Side-chain preferences of a nanobody against a DUF4156 protein

A tyrosine on a helix, able to offer both an aromatic face and a hydrogen bond, distinguished the site examined on a DUF4156 domain-containing protein from Alphaproteobacteria. All structures and outcomes described here were computed, and remain plausible but untested predictions.

Target sequence: MSKPPMRPLRSLARAALVVLALSLGGCSRDYFFEGNEYSNPMTVNRIKDLYRARDTCLAKNAVASDTSNSDVASIARAVALSCGAETDRLITATNVDRDPKVTLAIRNDTDQRATLYVMRAQR

Starting nanobody (VHH) sequence: QLQLVESGGGLVQAGGSMRLSCAASGTSLILLVGWHRQAPGKQRELVAKILNGKTDYDDSVKGRFTISRDNTKNTVYLQMNSLKVEDTAVYYCAALLYLNPDKTYWGQGTQVTVSS

Modelled complex:
Amino acid sequence: MSKPPMRPLRSLARAALVVLALSLGGCSRDYFFEGNEYSNPMTVNRIKDLYRARDTCLAKNAVASDTSNSDVASIARAVALSCGAETDRLITATNVDRDPKVTLAIRNDTDQRATLYVMRAQR
Amino acid sequence: QLQLVESGGGLVQAGGSMRLSCAASGTSLILLVGWHRQAPGKQRELVAKILNGKTDYDDSVKGRFTISRDNTKNTVYLQMNSLKVEDTAVYYCAALLYLNPDKTYWGQGTQVTVSS
């Protein structure tokens, strides 16, 4: 877990926004990539939040899954499909160029994490 | 596991140019890469970043510095022109990966010294 040092003030408006984001608490934010006007300053944090939303969906659906007559792989596929909206939002936000290797990597990661959550839920 | 290795730093006269390189090892898919610098006695600051082909720069370097990325060589460059004494710092390459964006990977840093 990396914790960036405080950024030097580049303008009073930007300093105020950075301080407000820090005071909201709950999640660490990567201040090394914040505050850039060209890139939305919340773009990296939004991507991180989308990953958390996908994972939250996977964990909830893995706990709620019916395990009767189904193996872990079949249950995990169903869990991943149940979270398709979250995964699609994540892919759209991260894969602007629509590179199929990036899309495949994110979908494979989703399947792998669904499998882990299902295995944890069945213990 | 991503490893970042910076090169190209050194001593340069004010007004001169220098190109830094950041070679990324492995087959990791990099979401965001940037250059940071830390001058003596100062906090580390973002200099330039590239995300999805879009570049962004700190106001102090706009028009003088250019970040670029060569995906075939898995290398990121920082072209620094019209260098000033205040550009003297250790320059660090940093990256976020598509699959683990909560972790920032850092290089070891390369010293850039601009003499008047």

Numbering ran sequentially along each chain, not by an antibody scheme. In the starting binder's third binding loop, CDR3, Y98 hydrogen-bonded through its backbone to that tyrosine, target Y51, while L99 and P101 lay against target helices. CDR1 supplied leucine contacts, and CDR2 met target loops. Each step mutated the template, meaning the best design up to that point.

1. Mutating D to K at position 56, L to W at position 96 and Y to W at position 98 gave a poorer predicted binder. In the template these residues had rested on target Y38, on F33, and on T94 and V102, respectively. The variant could not be placed reliably, so crowding by two tryptophans was only one possible cause.

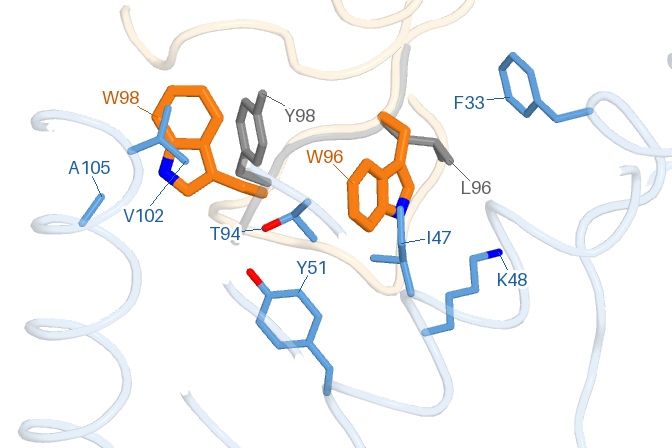
L to W at position 96 and Y to W at position 98, overlaid on the earlier pose near target F33, Y51 and V102, with old side chains gray, new ones orange and target residues blue. Each close-up shows one of several predicted models, with close polar atoms joined by dashes; the text goes by what most predictions agree on, which may be fewer bonds.

2. With L to S at position 96 and D to Q at position 102, predicted binding was weaker. In CDR3, L96 had covered target F33 and D102 had grazed target K48. No dependable pose emerged, but losing either nonpolar surface or a complementary charge could have mattered.

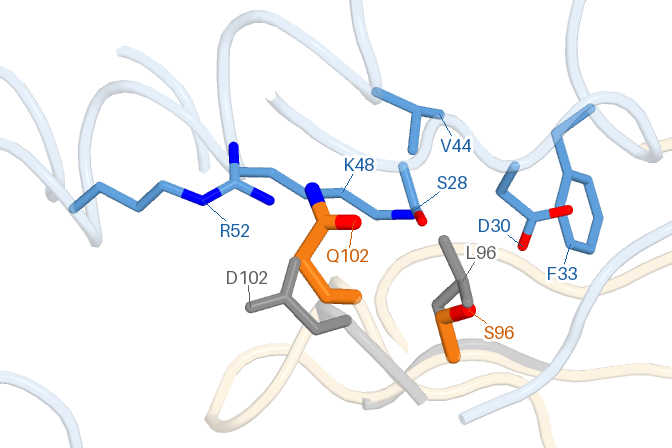
L to S at position 96 and D to Q at position 102, overlaid on the earlier pose near target F33 and K48.

3. The combination of Y to W at position 98, L to I at position 99 and T to H at position 104 scored below the template. Besides replacing Y98, it altered L99, which had lain across target A105, I106 and D109, and T104, which had hydrogen-bonded to target D30. The new contacts were uncertain, and no single mutation could be blamed.

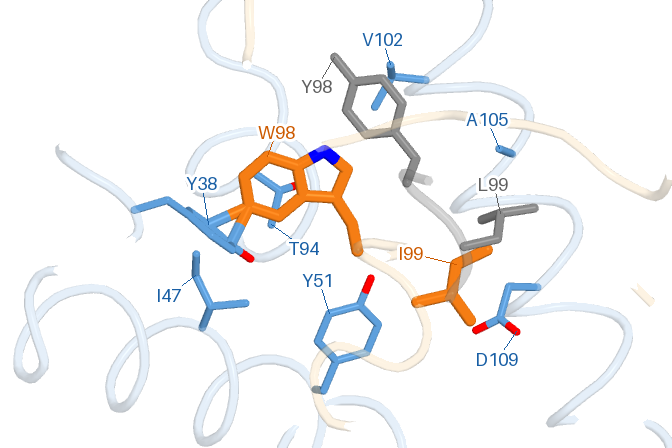
Y to W at position 98 and L to I at position 99, with target Y51, V102, A105 and D109.

4. The predicted effect of P to E at position 101 was negative. The proline had sat against target K48 and Y51. Although glutamate can pair with lysine, the variant found no convincing pose, suggesting that this spot favored nonpolar contact with the lysine's stem and the tyrosine's ring.

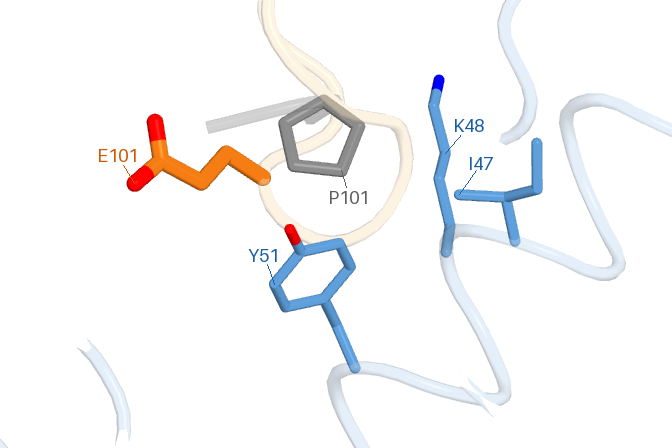
P to E at position 101, overlaid on the earlier pose beside target I47, K48 and Y51.

5. Changing L to F at position 31 and D to N at position 56 weakened predicted binding. L31 in CDR1 had met target I47, and D56 in CDR2 had met target Y38. A rigid ring may have fitted I47 less well, but the pose was unresolved and the two effects were inseparable.

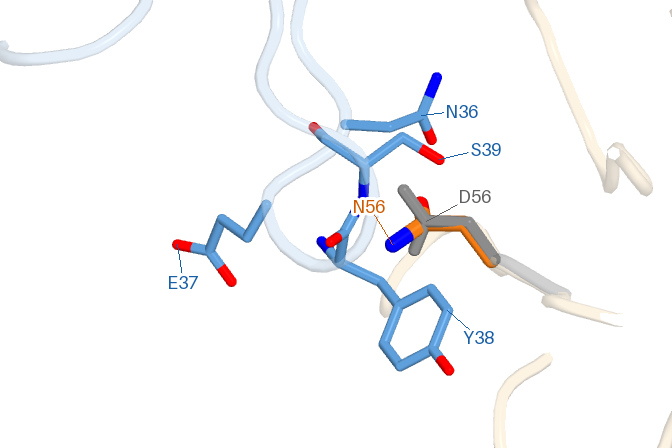
D to N at position 56, overlaid on the earlier pose near target E37, Y38 and S39.

6. Mutating P to L at position 101 gave a better predicted binder, which became the template. Leucine kept the contacts with target K48 and Y51 and also reached I47, probably covering more hydrophobic surface. Elsewhere, binder D102 formed a salt bridge with K48, while binder L29 and K49 gained contact with target A105 and F33, respectively.

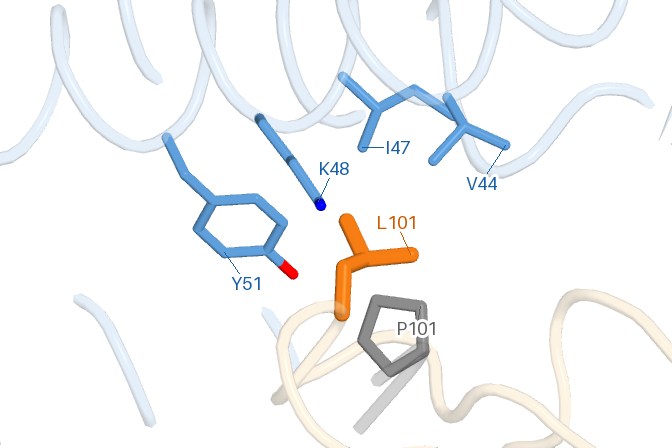
P to L at position 101, with target V44, I47, K48 and Y51.

7. With N to A at position 52 and L to G at position 99, predicted binding was much weaker. N52 in CDR2 had touched target V96, and L99 had spanned target A105, I106 and D109. The variant lacked a reliable pose. Glycine plausibly uncovered that helix and loosened CDR3, although the alanine may have contributed.

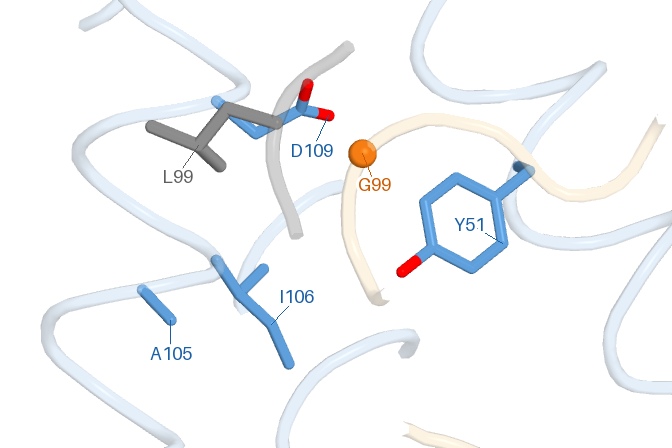
L to G at position 99, with target A105, I106 and D109.

8. A variant carrying L to G at position 29, L to N at position 32 and D to N at position 56 scored far below the template. Binder L29 had contacted target V102 and A105, and L32 target F32 and F33, whereas D56 no longer had a steady partner. Lost hydrophobic packing in CDR1 seemed the likelier cause, though no clear pose supported this.

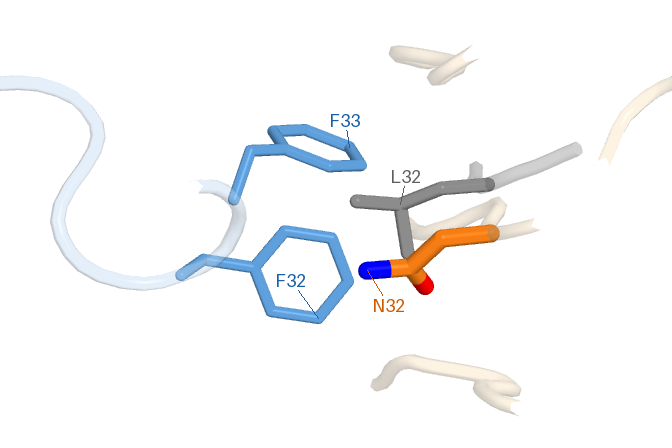
L to N at position 32, with target F32 and F33.

9. Together, N to L at position 52, T to Q at position 55 and L to Q at position 101 had a negative predicted effect. Residue 52 exchanged target V96 for T94, and residue 55 still made no stable contact. Q101 gained a backbone hydrogen bond to target K48 but did not reach I47. The shifted binder also lost contact with target A105 and F32, so lost packing may have outweighed the new bond.

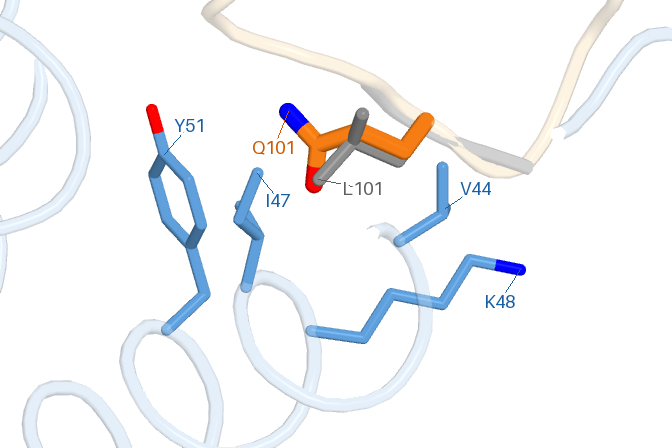
L to Q at position 101 near target I47, K48 and Y51, with the old binder overlaid on the new pose.

10. Introducing L to I at position 51, L to Q at position 101 and D to Y at position 102 produced a far poorer predicted binder. L51 in CDR2 had rested on target T43, while L101 and D102 had both engaged target K48. The new geometry was uncertain, but glutamine is less hydrophobic than leucine, and tyrosine could not preserve the salt bridge.

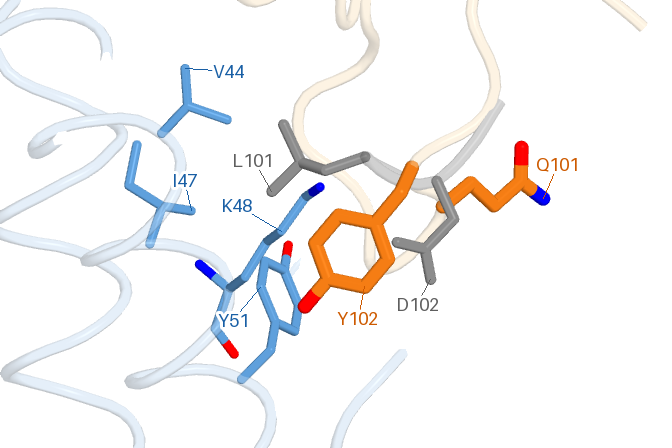
L to Q at position 101 and D to Y at position 102, overlaid on the earlier pose near target I47, K48 and Y51.

11. After K to T at position 54, L to D at position 96 and L to G at position 101, predicted binding was far weaker. Binder K54 had lacked a steady partner, and L96 had only brushed target F32 and V44. Removing the leucine that covered target I47, K48 and Y51 was therefore a plausible cause, although the variant could not be positioned confidently.

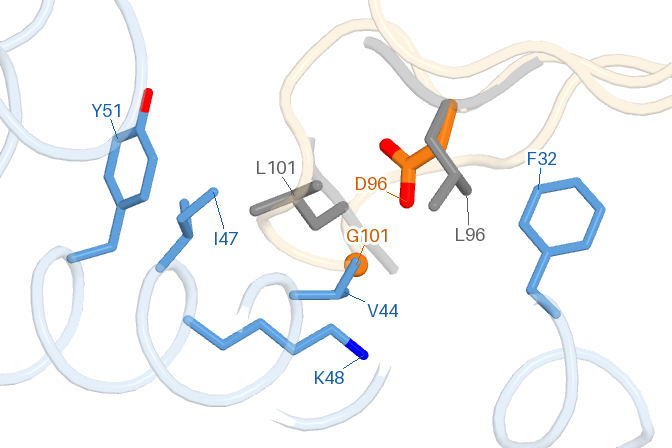
L to D at position 96 and L to G at position 101, overlaid on the earlier pose near target F32, V44, I47 and Y51.

12. The set of L to I at position 29, L to Q at position 101 and T to W at position 104 scored far below the template. T104 had held no stable contact, but both leucines had lain on target helices. With no trustworthy pose, the result only hinted again that a polar residue 101 was unsuitable.

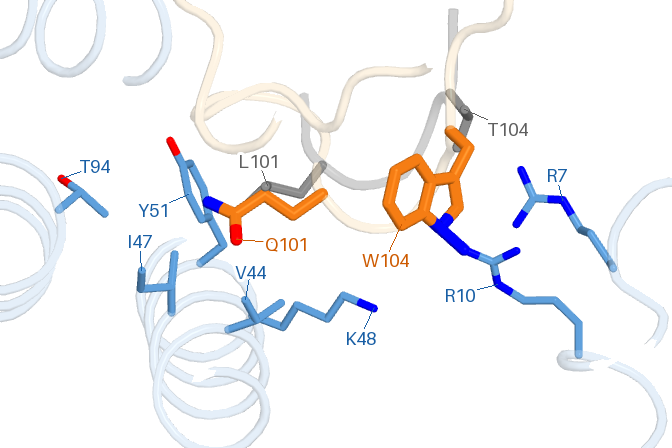
L to Q at position 101 and T to W at position 104, with target R7, R10, I47, K48 and Y51.

13. Mutating D to P at position 56 and T to R at position 104 left predicted binding essentially unchanged, and the template was retained. Neither original residue had a steady partner, nor did P56. R104 touched target F33 and formed a salt bridge with D30, while binder L96 gained target V44 and binder K49 lost F33. The added contacts brought no evident net benefit.

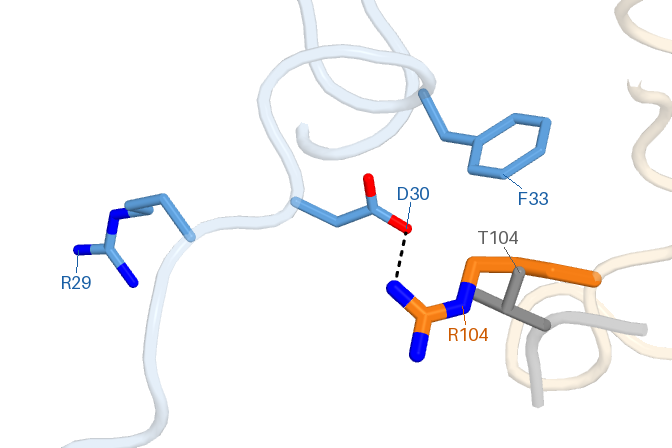
T to R at position 104, with target R29, D30 and F33.

14. With N to Q at position 52 and Y to V at position 98, predicted binding was stronger, and both mutations were carried forward. Q52 kept target V96 and, perhaps through its extra length, hydrogen-bonded to the backbone of T94. V98 retained the backbone bond to target Y51 and contact with V102, trading T94 for I106. The pose shifted, separating binder L29 from target A105, and neither mutation could be credited alone.

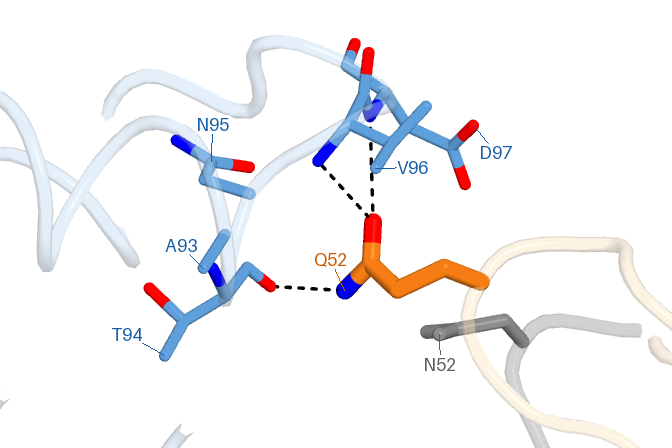
N to Q at position 52, with target A93, T94 and V96.

15. The single mutation L to Y at position 32 scored below the template. Leucine had only skimmed target V44, and tyrosine found no lasting contact. The binder moved and its Q52 lost packing against target T94, suggesting an indirect cost of the larger ring.

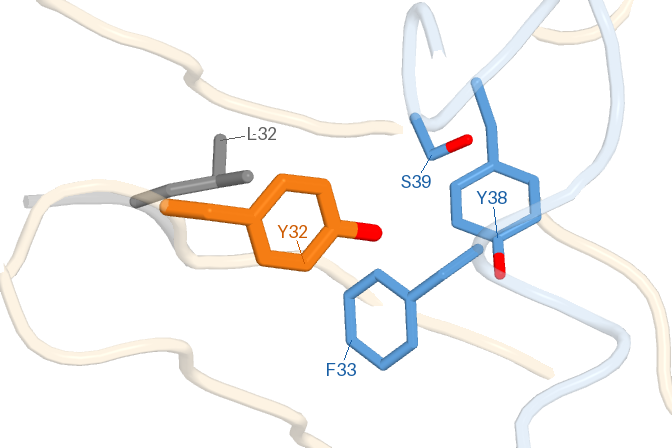
L to Y at position 32 near target F33, Y38 and S39, with the old binder overlaid on the new pose.

16. Combining L to Y at position 32 with K to E at position 49 and L to I at position 51 had a positive predicted effect, and all three entered the template. In CDR2, K49 had scarcely reached target N40, whereas E49 hydrogen-bonded to the backbone of S39 and N40, as suits a carboxylate facing loop amides. I51 stayed on target T43 and Y32 remained unengaged, while a shift cost binder Q52 and V98 some packing. Since Y32 alone had been unfavorable, the gain probably involved the CDR2 pair.

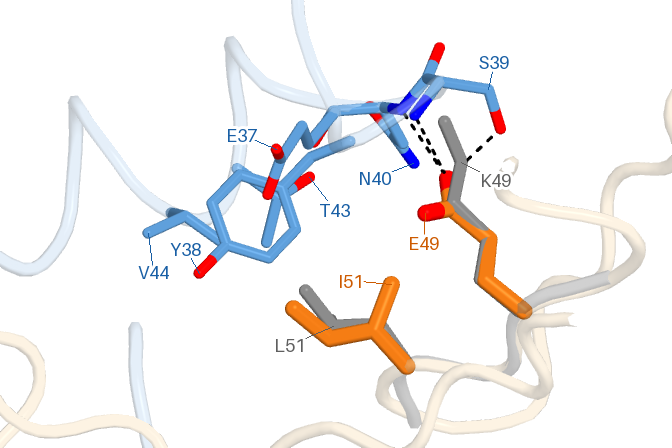
K to E at position 49 and L to I at position 51 near target S39, N40 and T43, with the old binder overlaid on the new pose.

17. Changing L to N at position 96 and L to F at position 101 gave a much poorer predicted binder. N96 lost target V44, although F101 added V44 and Y51 to its contacts with I47 and K48. The ring may have displaced the binder, whose L29, L31 and framework L46 left target V102, I47 and Y38, respectively. New contacts elsewhere apparently did not compensate.

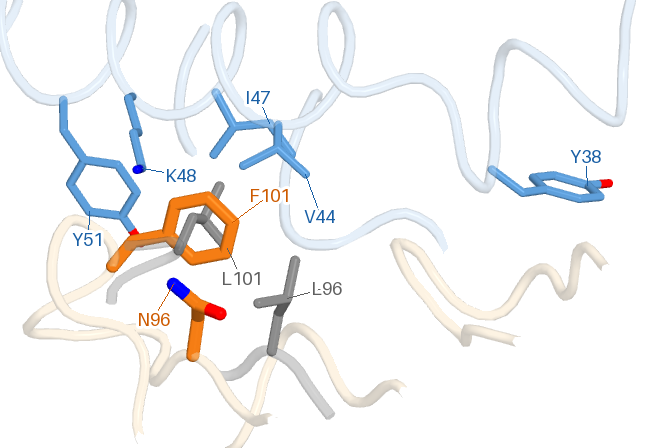
L to N at position 96 and L to F at position 101, with target V44, I47, K48 and Y51.

The best design was that of step 16, a far better predicted binder than the starting nanobody, with a confidently modelled interface.

Final sequence: QLQLVESGGGLVQAGGSMRLSCAASGTSLILYVGWHRQAPGKQRELVAEIIQGKTDYDDSVKGRFTISRDNTKNTVYLQMNSLKVEDTAVYYCAALLVLNLDKTYWGQGTQVTVSS

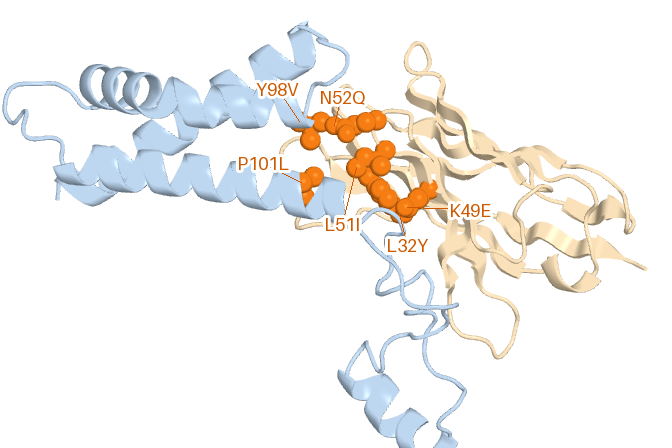
The whole final complex, with the target pale blue, the binder pale orange and side chains differing from the start as orange spheres.

Overall, the predictions favored aliphatic side chains against the target's helices: binder L101 on I47 and K48, L99 on A105, I106 and D109, L29 on K101 and V102, L31 on I47, L96 on V44, and I51 on T43. Valine sufficed at position 98, whose bond to target Y51 came from the backbone. The favored polar partners were an acidic residue 102 for target K48, glutamate 49 for the backbone of S39 and N40, and glutamine 52 for that of A93 and T94. Only the gain from leucine 101 was isolated. The predictions argued against glutamate at 101 and tyrosine introduced alone at 32. Less certainly, because the mutations came in groups, they disfavored glutamine or phenylalanine at 101, glycine in place of contacting leucines, polar residues at 96, and tryptophan in CDR3.